The target was a restriction endonuclease from Microvirga guangxiensis.

Target sequence: MIVHSPTQRDRGAIVQVKHRSSGKLGRVSEREVIDVLRARERYPIKNPFMVLVTTGSVEPSGHAIARVHEITVVDYSTLGRVGDVIRSELYEGMNA

Starting minibinder: GLPTIYFELDPEYSPTGGPPLPEELNPNIVREADPDDPSAEITTIRLRDPDDGETLELIIRESETEIRVYLRPADAPEPRLISSATF

Predicted starting complex, target first:
């Protein structure tokens, strides 16, 4: 009987972390971004927030894929925002 | 209560070459209480560049009021705070 809002995300996030010692020059490919999507099948969260954190750079085509699939990307240049990103993703469904 | 965050390393950290190990099974992900504040939890994630083997620790401290994120390169004696947010 009870109908929830259209946003029905579980309260949770999956954060995949990829290290590239070369920083800006260490690439994360489109394929590696697509592989992040497979994490949704490994955890007991129905509609998790998906985050990719890397110390390298995501290729432009990887950013495009991330946007299509609602994967939030934090890369070498935005690492200072990772705390805000994690907090923001976790609260978004509760406030909608 | 706070939402659940699962951390996952990419496939190149899997000792068997299979899919990424979940946090509960991955020895490179350690979660423990902060000894100076038992209400806070520290997650330490050991990362490795698959190309050159260089390592880095990503350290996340979560409490009811804040999150802090640190990096510690292999040769650094102390972690460096890189991000924080309050709730």
């Amino acid at each position: 009987m009870i109908v929830h809002s259209p946003t029905q995300r579980d309260r949770g996030a999956i954060v995949q972390v990829k290290h590239r010692s070369s920083g800006k020059l260490g690439r994360v490919s489109e394929r590696e971004v697509i592989d992040v999507l497979r994490a949704r099948e490994r955890y007991p969260i129905k509609n998790p927030f998906m985050v990719l954190v890397t110390t390298g750079s995501v290729e432009p085509s990887g950013h495009a894929i991330a946007r299509v699939h609602e994967i939030t990307v934090v890369d070498y240049s935005t690492l200072g925002r990772v705390g805000d990103v994690i907090r923001s993703e976790l609260y978004e469904g509760m406030n909608a | 209560g706070l939402p659940t965050i699962y951390f996952e390393l990419d496939p190149e950290y899997s000792p068997t070459g299979g899919p990424p190990l979940p946090e509960e099974l991955n020895p490179n992900i350690v979660r423990e209480a902060d000894p100076d504040d038992p209400s806070a939890e520290i997650t330490t994630i050991r990362l490795r560049d698959p190309d050159d083997g260089e390592t880095l620790e990503l350290i996340i401290r979560e409490s009811e009021t804040e999150i802090r994120v640190y990096l510690r390169p292999a040769d650094a004696p102390e972690p460096r705070l890189i991000s924080s947010a309050t709730f």

All structures and binding effects here were computed, and none was tested by experiment.

## Variant 1: Tyr6 and Leu56

The mutations were p.Tyr6Phe and p.Leu56Phe. Binder Tyr6 paired its backbone with target Ala13 and Val15 and lay against target Tyr43, Pro44 and Ile45, while binder Leu56 touched target His19. The predicted consequence was much worse binding than for the starting design, which remained the reference. No reliable complex emerged, so the lost hydroxyl could not be told apart from the added bulk as a cause.

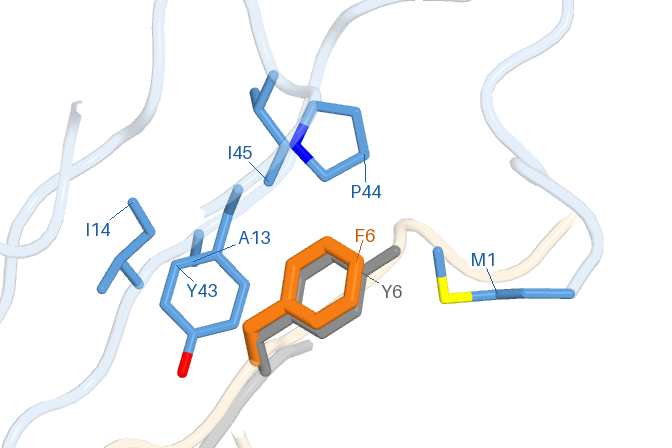
The binder's p.Tyr6Phe near target Tyr43, Pro44 and Ile45, with the old side chain gray, the new one orange and target residues blue. Only one of the repeated predictions is pictured each time, with dashes for its possible hydrogen bonds; a bond that most other predictions lack is treated as absent in the text.

## Variant 2: Glu54 and Ser83

Here p.Glu54Asn accompanied p.Ser83Ala. Binder Glu54 had hydrogen-bonded to target His19, and binder Ser83 to the backbone of target Gly80 and Gly83. According to the prediction, the pair made the binder far worse at holding the target. Its placement was too uncertain to read contacts, though alanine has no hydroxyl to make the serine's bonds.

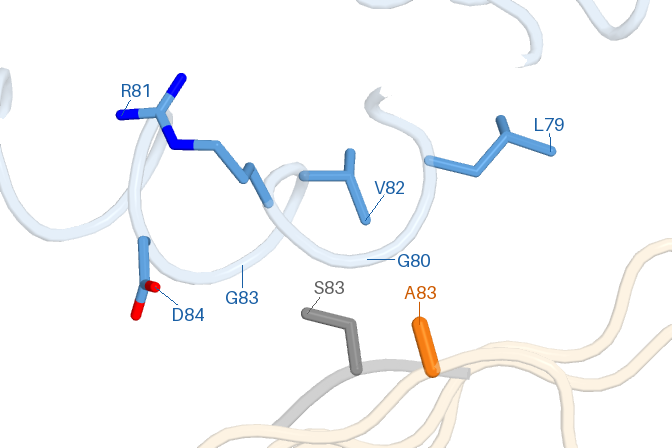
The binder's p.Ser83Ala beside target Gly80 and Gly83.

## Variant 3: Glu12 and Ser83

This variant combined p.Glu12Asp, close to the like charge of target Glu32, with p.Ser83Thr, at the serine bonded to both target glycines. Relative to the reference, predicted binding deteriorated. Binder Asp12 stayed near the same negative charge, and binder Thr83 bonded only to target Gly80. The hydrogen bond from binder Glu54 to target His19 also disappeared. Threonine's extra methyl may have fitted poorly so close to the target backbone.

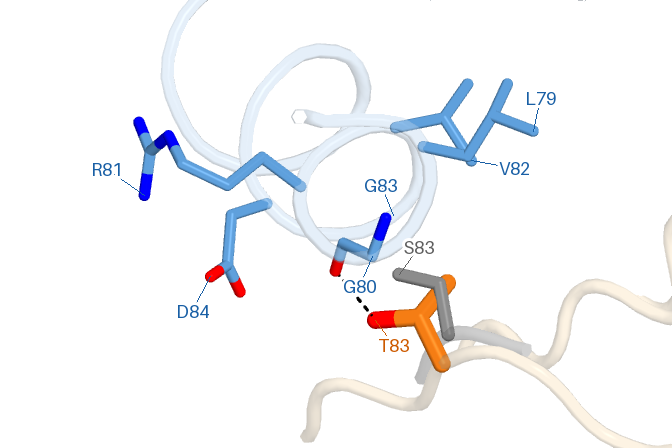
The binder's p.Ser83Thr with target Gly80 and Gly83.

## Variant 4: Pro3 and Pro22

Two binder loop prolines changed through p.Pro3Arg and p.Pro22Ala. The first had rested on target Leu90, and the second only grazed target Tyr43. In the model, binding held. Binder Arg3 kept the contact and also reached target Met94, suggesting a tolerant position. Binder Glu54 again lost its bond to target His19, so that loss did not always carry a cost.

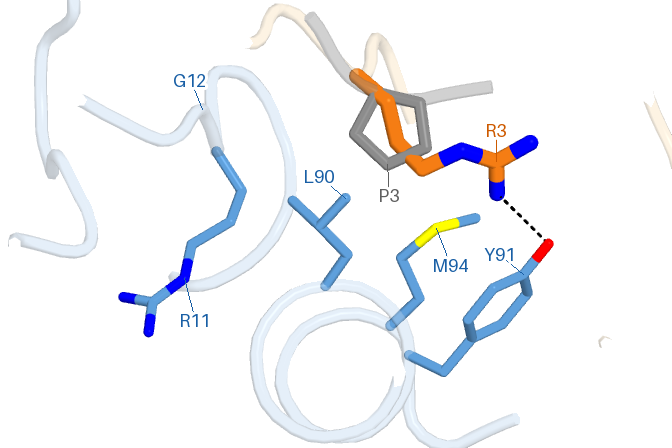
The binder's p.Pro3Arg near target Leu90 and Met94.

## Variant 5: Glu8 and Glu12

The mutations p.Glu8Leu and p.Glu12Gln removed two acids. Binder Glu8 had hydrogen-bonded to target Gln16 and Tyr43 and formed a salt bridge with target Arg42, while binder Glu12 sat near target Glu32. The binder was predicted to be no better or worse at holding the target. Binder Leu8 kept the backbone pairing and nestled against target Ile14, Gln16, Ala39 and Tyr43, and binder Gln12 made no lasting contact. Nonpolar packing and reduced repulsion may have offset the lost polar bonds.

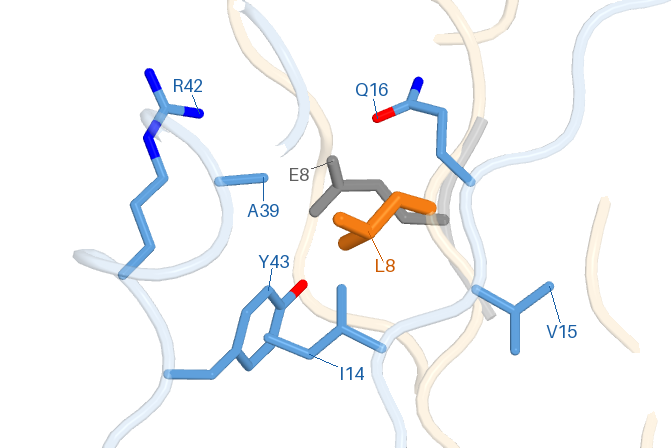
The binder's p.Glu8Leu among target Ile14, Gln16, Ala39 and Tyr43.

## Variant 6: Asp52 and Ser83

Next, p.Asp52Ser altered a binder loop residue hydrogen-bonded to target Ser21, and p.Ser83Tyr replaced the serine against target Gly80. Compared with the reference, computed binding fell sharply. No dependable arrangement was found. A ring could have crowded the space that serine filled, but the other mutation may also have contributed.

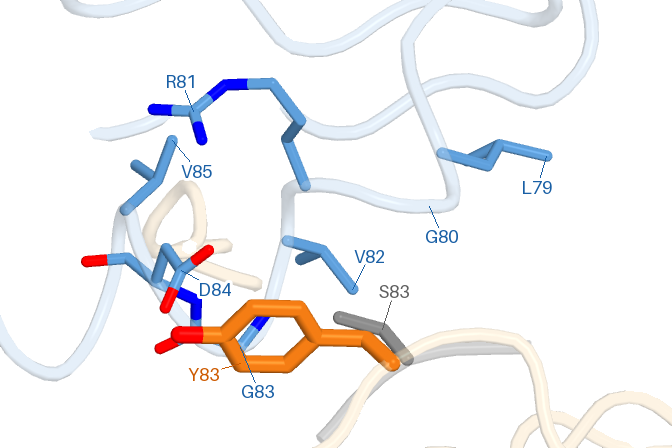
The binder's p.Ser83Tyr, laid onto the earlier design's pose, near target Gly80, Gly83 and Asp84.

## Variant 7: Leu47 and Glu54

This variant carried p.Leu47Gln and p.Glu54Arg. Binder Leu47 had lain against target Val17 and His19, and binder Glu54 had bonded to that histidine and touched target Ser21. The modelled result was weaker binding. Binder Gln47 kept both neighbors, whereas binder Arg54 retained only the serine contact. A polar amide beside valine and a reversed charge beside histidine were both plausible causes.

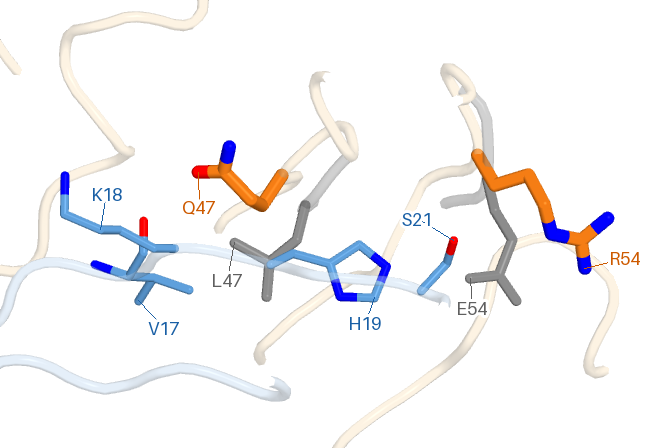
The binder's p.Leu47Gln and p.Glu54Arg near target Val17, His19 and Ser21.

## Variant 8: Glu8 and Glu54

With p.Glu8Asp and p.Glu54Asp, two binder strand acids each became one carbon shorter. The first had engaged target Gln16, Arg42 and Tyr43, and the second target His19 and Ser21. The prediction made this binder far better at holding the target, and it became the reference.

Both aspartates kept those interactions, and binder Asp8 also touched target Ala39. New hydrogen bonds ran from the backbones of binder Phe7 and Glu23 to target Tyr43, and from binder Asp10 to target Gln16. Shorter acids may have allowed closer seating with less flexibility to give up, though their separate contributions were unknown.

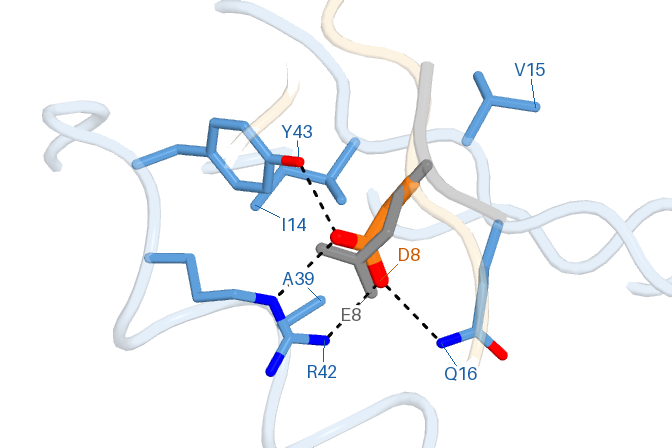
The binder's p.Glu8Asp with target Gln16, Ala39, Arg42 and Tyr43.

## Variant 9: Thr4 and Ile67

Here p.Thr4Asn came with p.Ile67Thr. Binder Thr4 had paired its backbone with target Ala13, and binder Ile67 had leaned on target Gly83 and Ile86. Against the new reference, predicted binding deteriorated greatly. Binder Asn4 kept the pairing, but binder Thr67 had no stable contact, and the binder shifted. Losing nonpolar bulk against the target helix seemed the likelier cause.

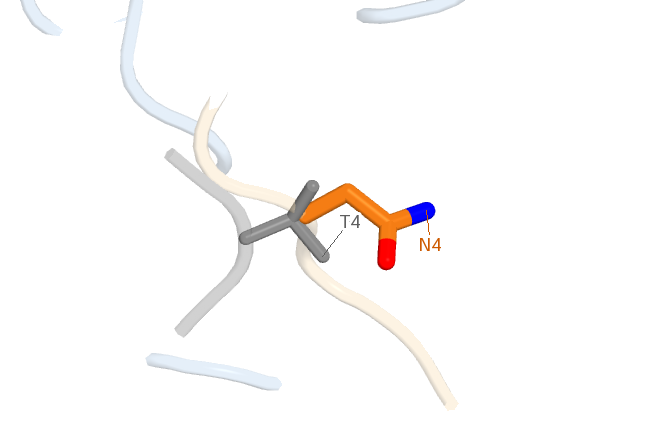
The binder's p.Thr4Asn, with no target residue close enough to be drawn.

## Variant 10: Tyr13 and Leu58

The mutations were p.Tyr13Asp, at a binder loop residue that just brushed target His19, and p.Leu58Phe, at a strand residue touching target Val17. Computed binding improved, and both were carried into the reference.

Binder Asp13 formed salt bridges with target Lys18 and Arg20, while binder Phe58 covered target Val53 as well as Val17. Binder Asp10 also gained a salt bridge with target Arg42. Complementary charge, fuller hydrophobic packing or both could have explained the gain.

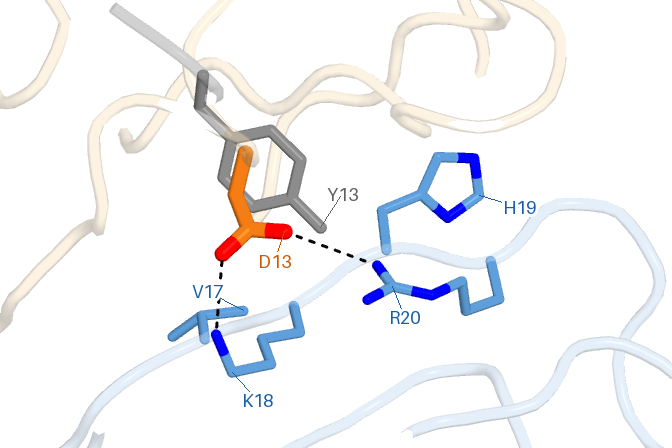
The binder's p.Tyr13Asp near target Lys18 and Arg20.

## Variant 11: Pro20 and Glu23

This variant paired p.Pro20Asp with p.Glu23Asp. Binder Pro20 had touched target Arg42, and binder Glu23 had met target Tyr43 through packing and a backbone hydrogen bond. The predicted hold on the target was no better or worse. Binder Asp23 preserved its contacts. Binder Asp20 formed a salt bridge with target Arg42 as binder Asp10 lost its own, perhaps just exchanging partners.

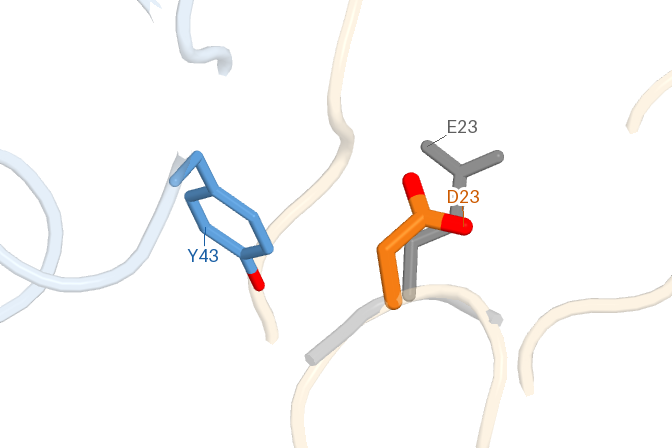
The binder's p.Glu23Asp beside target Tyr43.

## Variant 12: Leu47 and Asp49

Both p.Leu47Phe and p.Asp49Glu enlarged residues on one binder strand. Leu47 had touched target Val17 and His19, while Asp49 had touched target His19 and Arg20 and bonded to the backbone and side chain of target Ser21. Relative to the reference, modelled binding dropped steeply. Binder Phe47 added a contact with target Lys18, but binder Glu49 engaged only target His19. Binder Asp52 lost target Ser21 too, suggesting that this network depended on a precise fit.

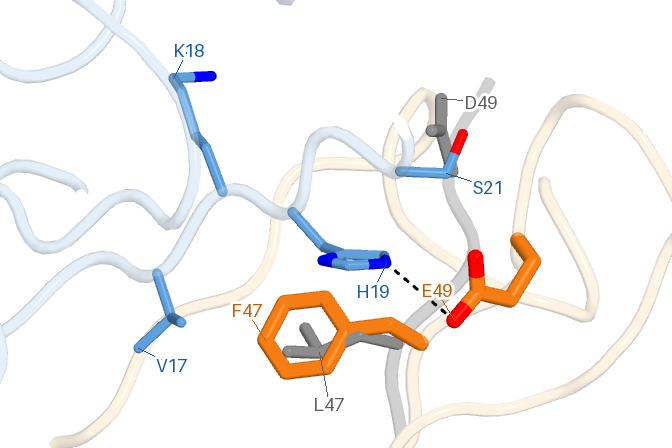
The binder's p.Asp49Glu and p.Leu47Phe, with the old binder laid onto the new pose, near target Val17, Lys18, His19 and Ser21.

## Variant 13: Glu12 and Pro20

Here p.Glu12Lys reversed a binder charge near target Glu32 and Asp35, and p.Pro20Asp again replaced the proline on target Arg42. Binding was predicted to hold steady. Binder Lys12 scarcely reached the acids, and binder Asp20 formed salt bridges with target Arg38 and Arg42. These charge pairs may have been too exposed to water to add much.

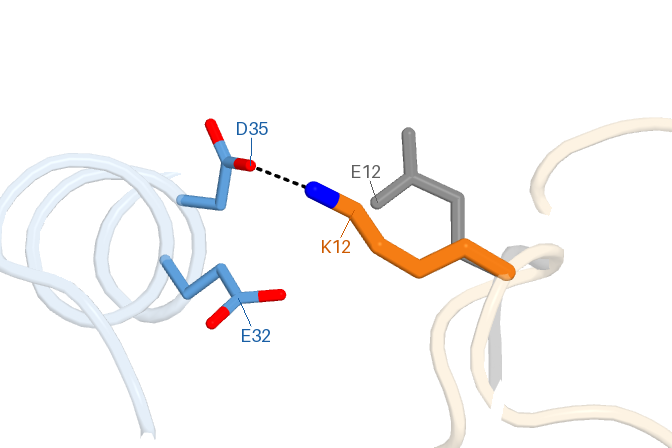
The binder's p.Glu12Lys near target Glu32 and Asp35.

## Variant 14: Glu23 and Asp49

The mutations p.Glu23Val and p.Asp49Gln changed binder residues bonded to target Tyr43 and Ser21, respectively. In the prediction, the binder became much worse at holding the target. Binder Val23 still touched the tyrosine but lost its backbone hydrogen bond, and binder Gln49 only skimmed target His19 and Ser21. As with glutamate, a longer side chain at binder position 49 seemed unable to reproduce aspartate's bonds.

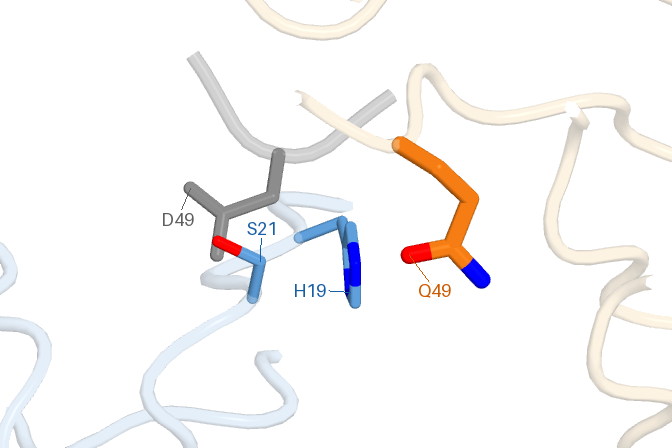
The binder's p.Asp49Gln, with the old binder laid onto the new pose, near target His19 and Ser21.

## Variant 15: Asp10 and Arg48

This variant joined p.Asp10Glu with p.Arg48Leu. Binder Asp10 had engaged target Gln16, Lys18 and Arg42, while binder Arg48 hardly reached target His19. Compared with the reference, predicted binding was essentially unchanged. Binder Glu10 traded its salt bridge with target Lys18 for one with target Arg38, probably an even swap. Binder Leu48 stayed peripheral.

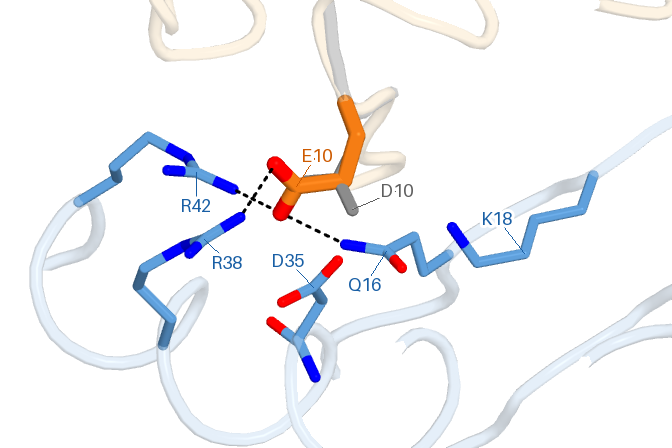
The binder's p.Asp10Glu among target Gln16, Lys18, Arg38 and Arg42.

## Variant 16: Asp8 and Asp54

Here p.Asp8Glu restored the original acid beside target Gln16, Arg42 and Tyr43, and p.Asp54Ser removed the one bonded to target His19. Modelled binding worsened. Binder Glu8 kept its salt bridge but lost hydrogen bonds to target Gln16 and the Val17 backbone, and binder Ser54 barely reached the target. Both changes may have loosened the fit.

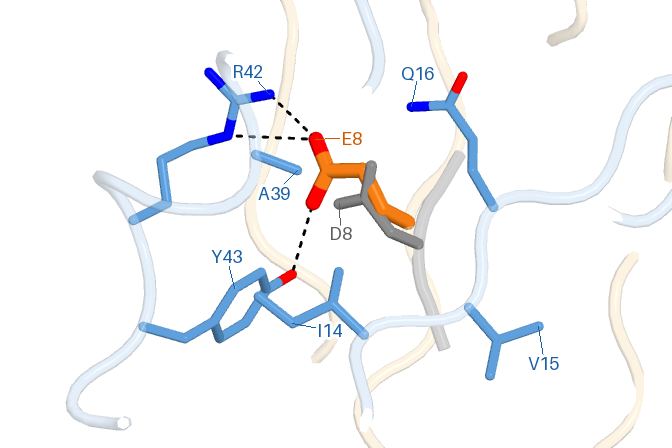
The binder's p.Asp8Glu near target Val15, Gln16, Arg42 and Tyr43.

## Variant 17: Asp8 and Ser83

The same p.Asp8Glu was combined with p.Ser83Tyr, replacing the binder serine bonded to target Gly80 and Gly83. The predicted hold on the target was far weaker. Binder Glu8 again lost its hydrogen bond to target Gln16. Binder Tyr83 bonded to target Asp84 instead of the glycines, and binder Ile67 lost target Ile86, hinting that the ring pushed the surfaces apart.

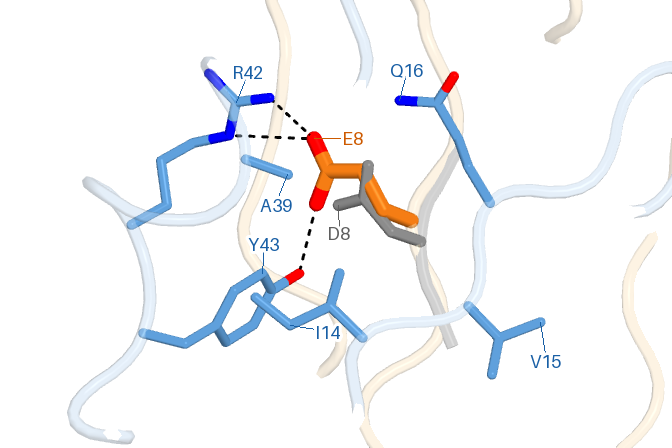
The binder's p.Asp8Glu with target Gln16, Ala39, Arg42 and Tyr43.

## Variant 18: Pro3 and Asp8

The mutations were p.Pro3Leu, against target Leu90, and p.Asp8Trp, at the acid bonded to target Gln16, Arg42 and Tyr43. Relative to the reference, computed binding deteriorated. Binder Leu3 kept its contact. Binder Trp8 packed on the same neighbors but lost the side-chain bonds and the backbone pairing with target Val17. Since leucine had been tolerated there earlier, bulk was a likelier problem than lost charge alone.

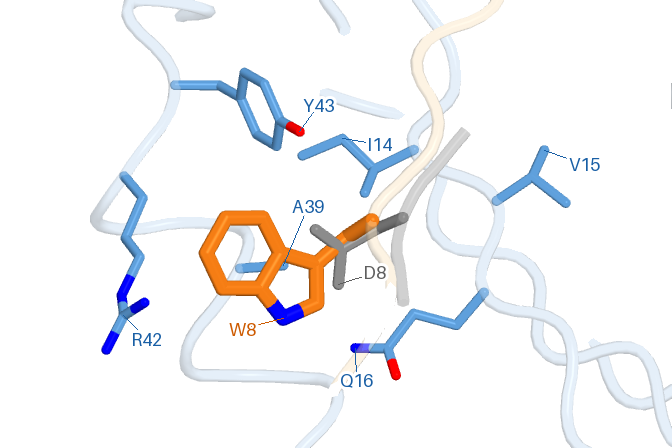
The binder's p.Asp8Trp among target Gln16, Ala39, Arg42 and Tyr43.

## The resulting design

The best design was variant 10, carrying p.Glu8Asp, p.Tyr13Asp, p.Glu54Asp and p.Leu58Phe. It was predicted to bind far better than the starting design, with a confidently modelled interface.

Final sequence: GLPTIYFDLDPEDSPTGGPPLPEELNPNIVREADPDDPSAEITTIRLRDPDDGDTLEFIIRESETEIRVYLRPADAPEPRLISSATF

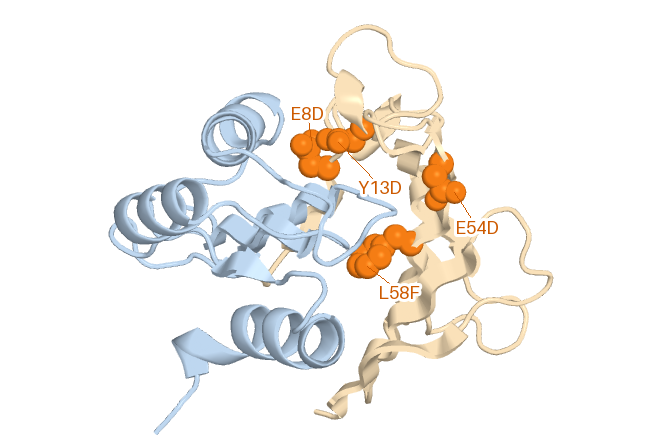
The whole final complex, with the target pale blue, the binder pale orange and side chains that differ from the start as orange spheres.

## What the predictions favored

The interface rested on binder residues 4, 6 and 8 pairing with the target backbone from Arg11 to Val17. Around that strand, the predictions favored short acids on the binder: Asp8 for target Gln16, Arg42 and Tyr43, Asp13 for target Lys18 and Arg20, and Asp49 and Asp54 for target His19 and Ser21. They also favored hydrophobic cover, with binder Leu47 and Phe58 on target Val17 and binder Ile67 on target Ile86, plus a small hydroxyl at binder Ser83 for the backbone of target Gly80 and Gly83. Binder Tyr6 and Leu56 looked safest left alone.

The changes to avoid were longer side chains at binder position 49, tryptophan at 8, polar replacements at 47 or 67, loss of the acid at 54, and any tested replacement of Ser83. Extra salt bridges from binder position 20 and charge changes at 12 brought no predicted gain. Because mutations always came in pairs, each single-position preference remained an inference.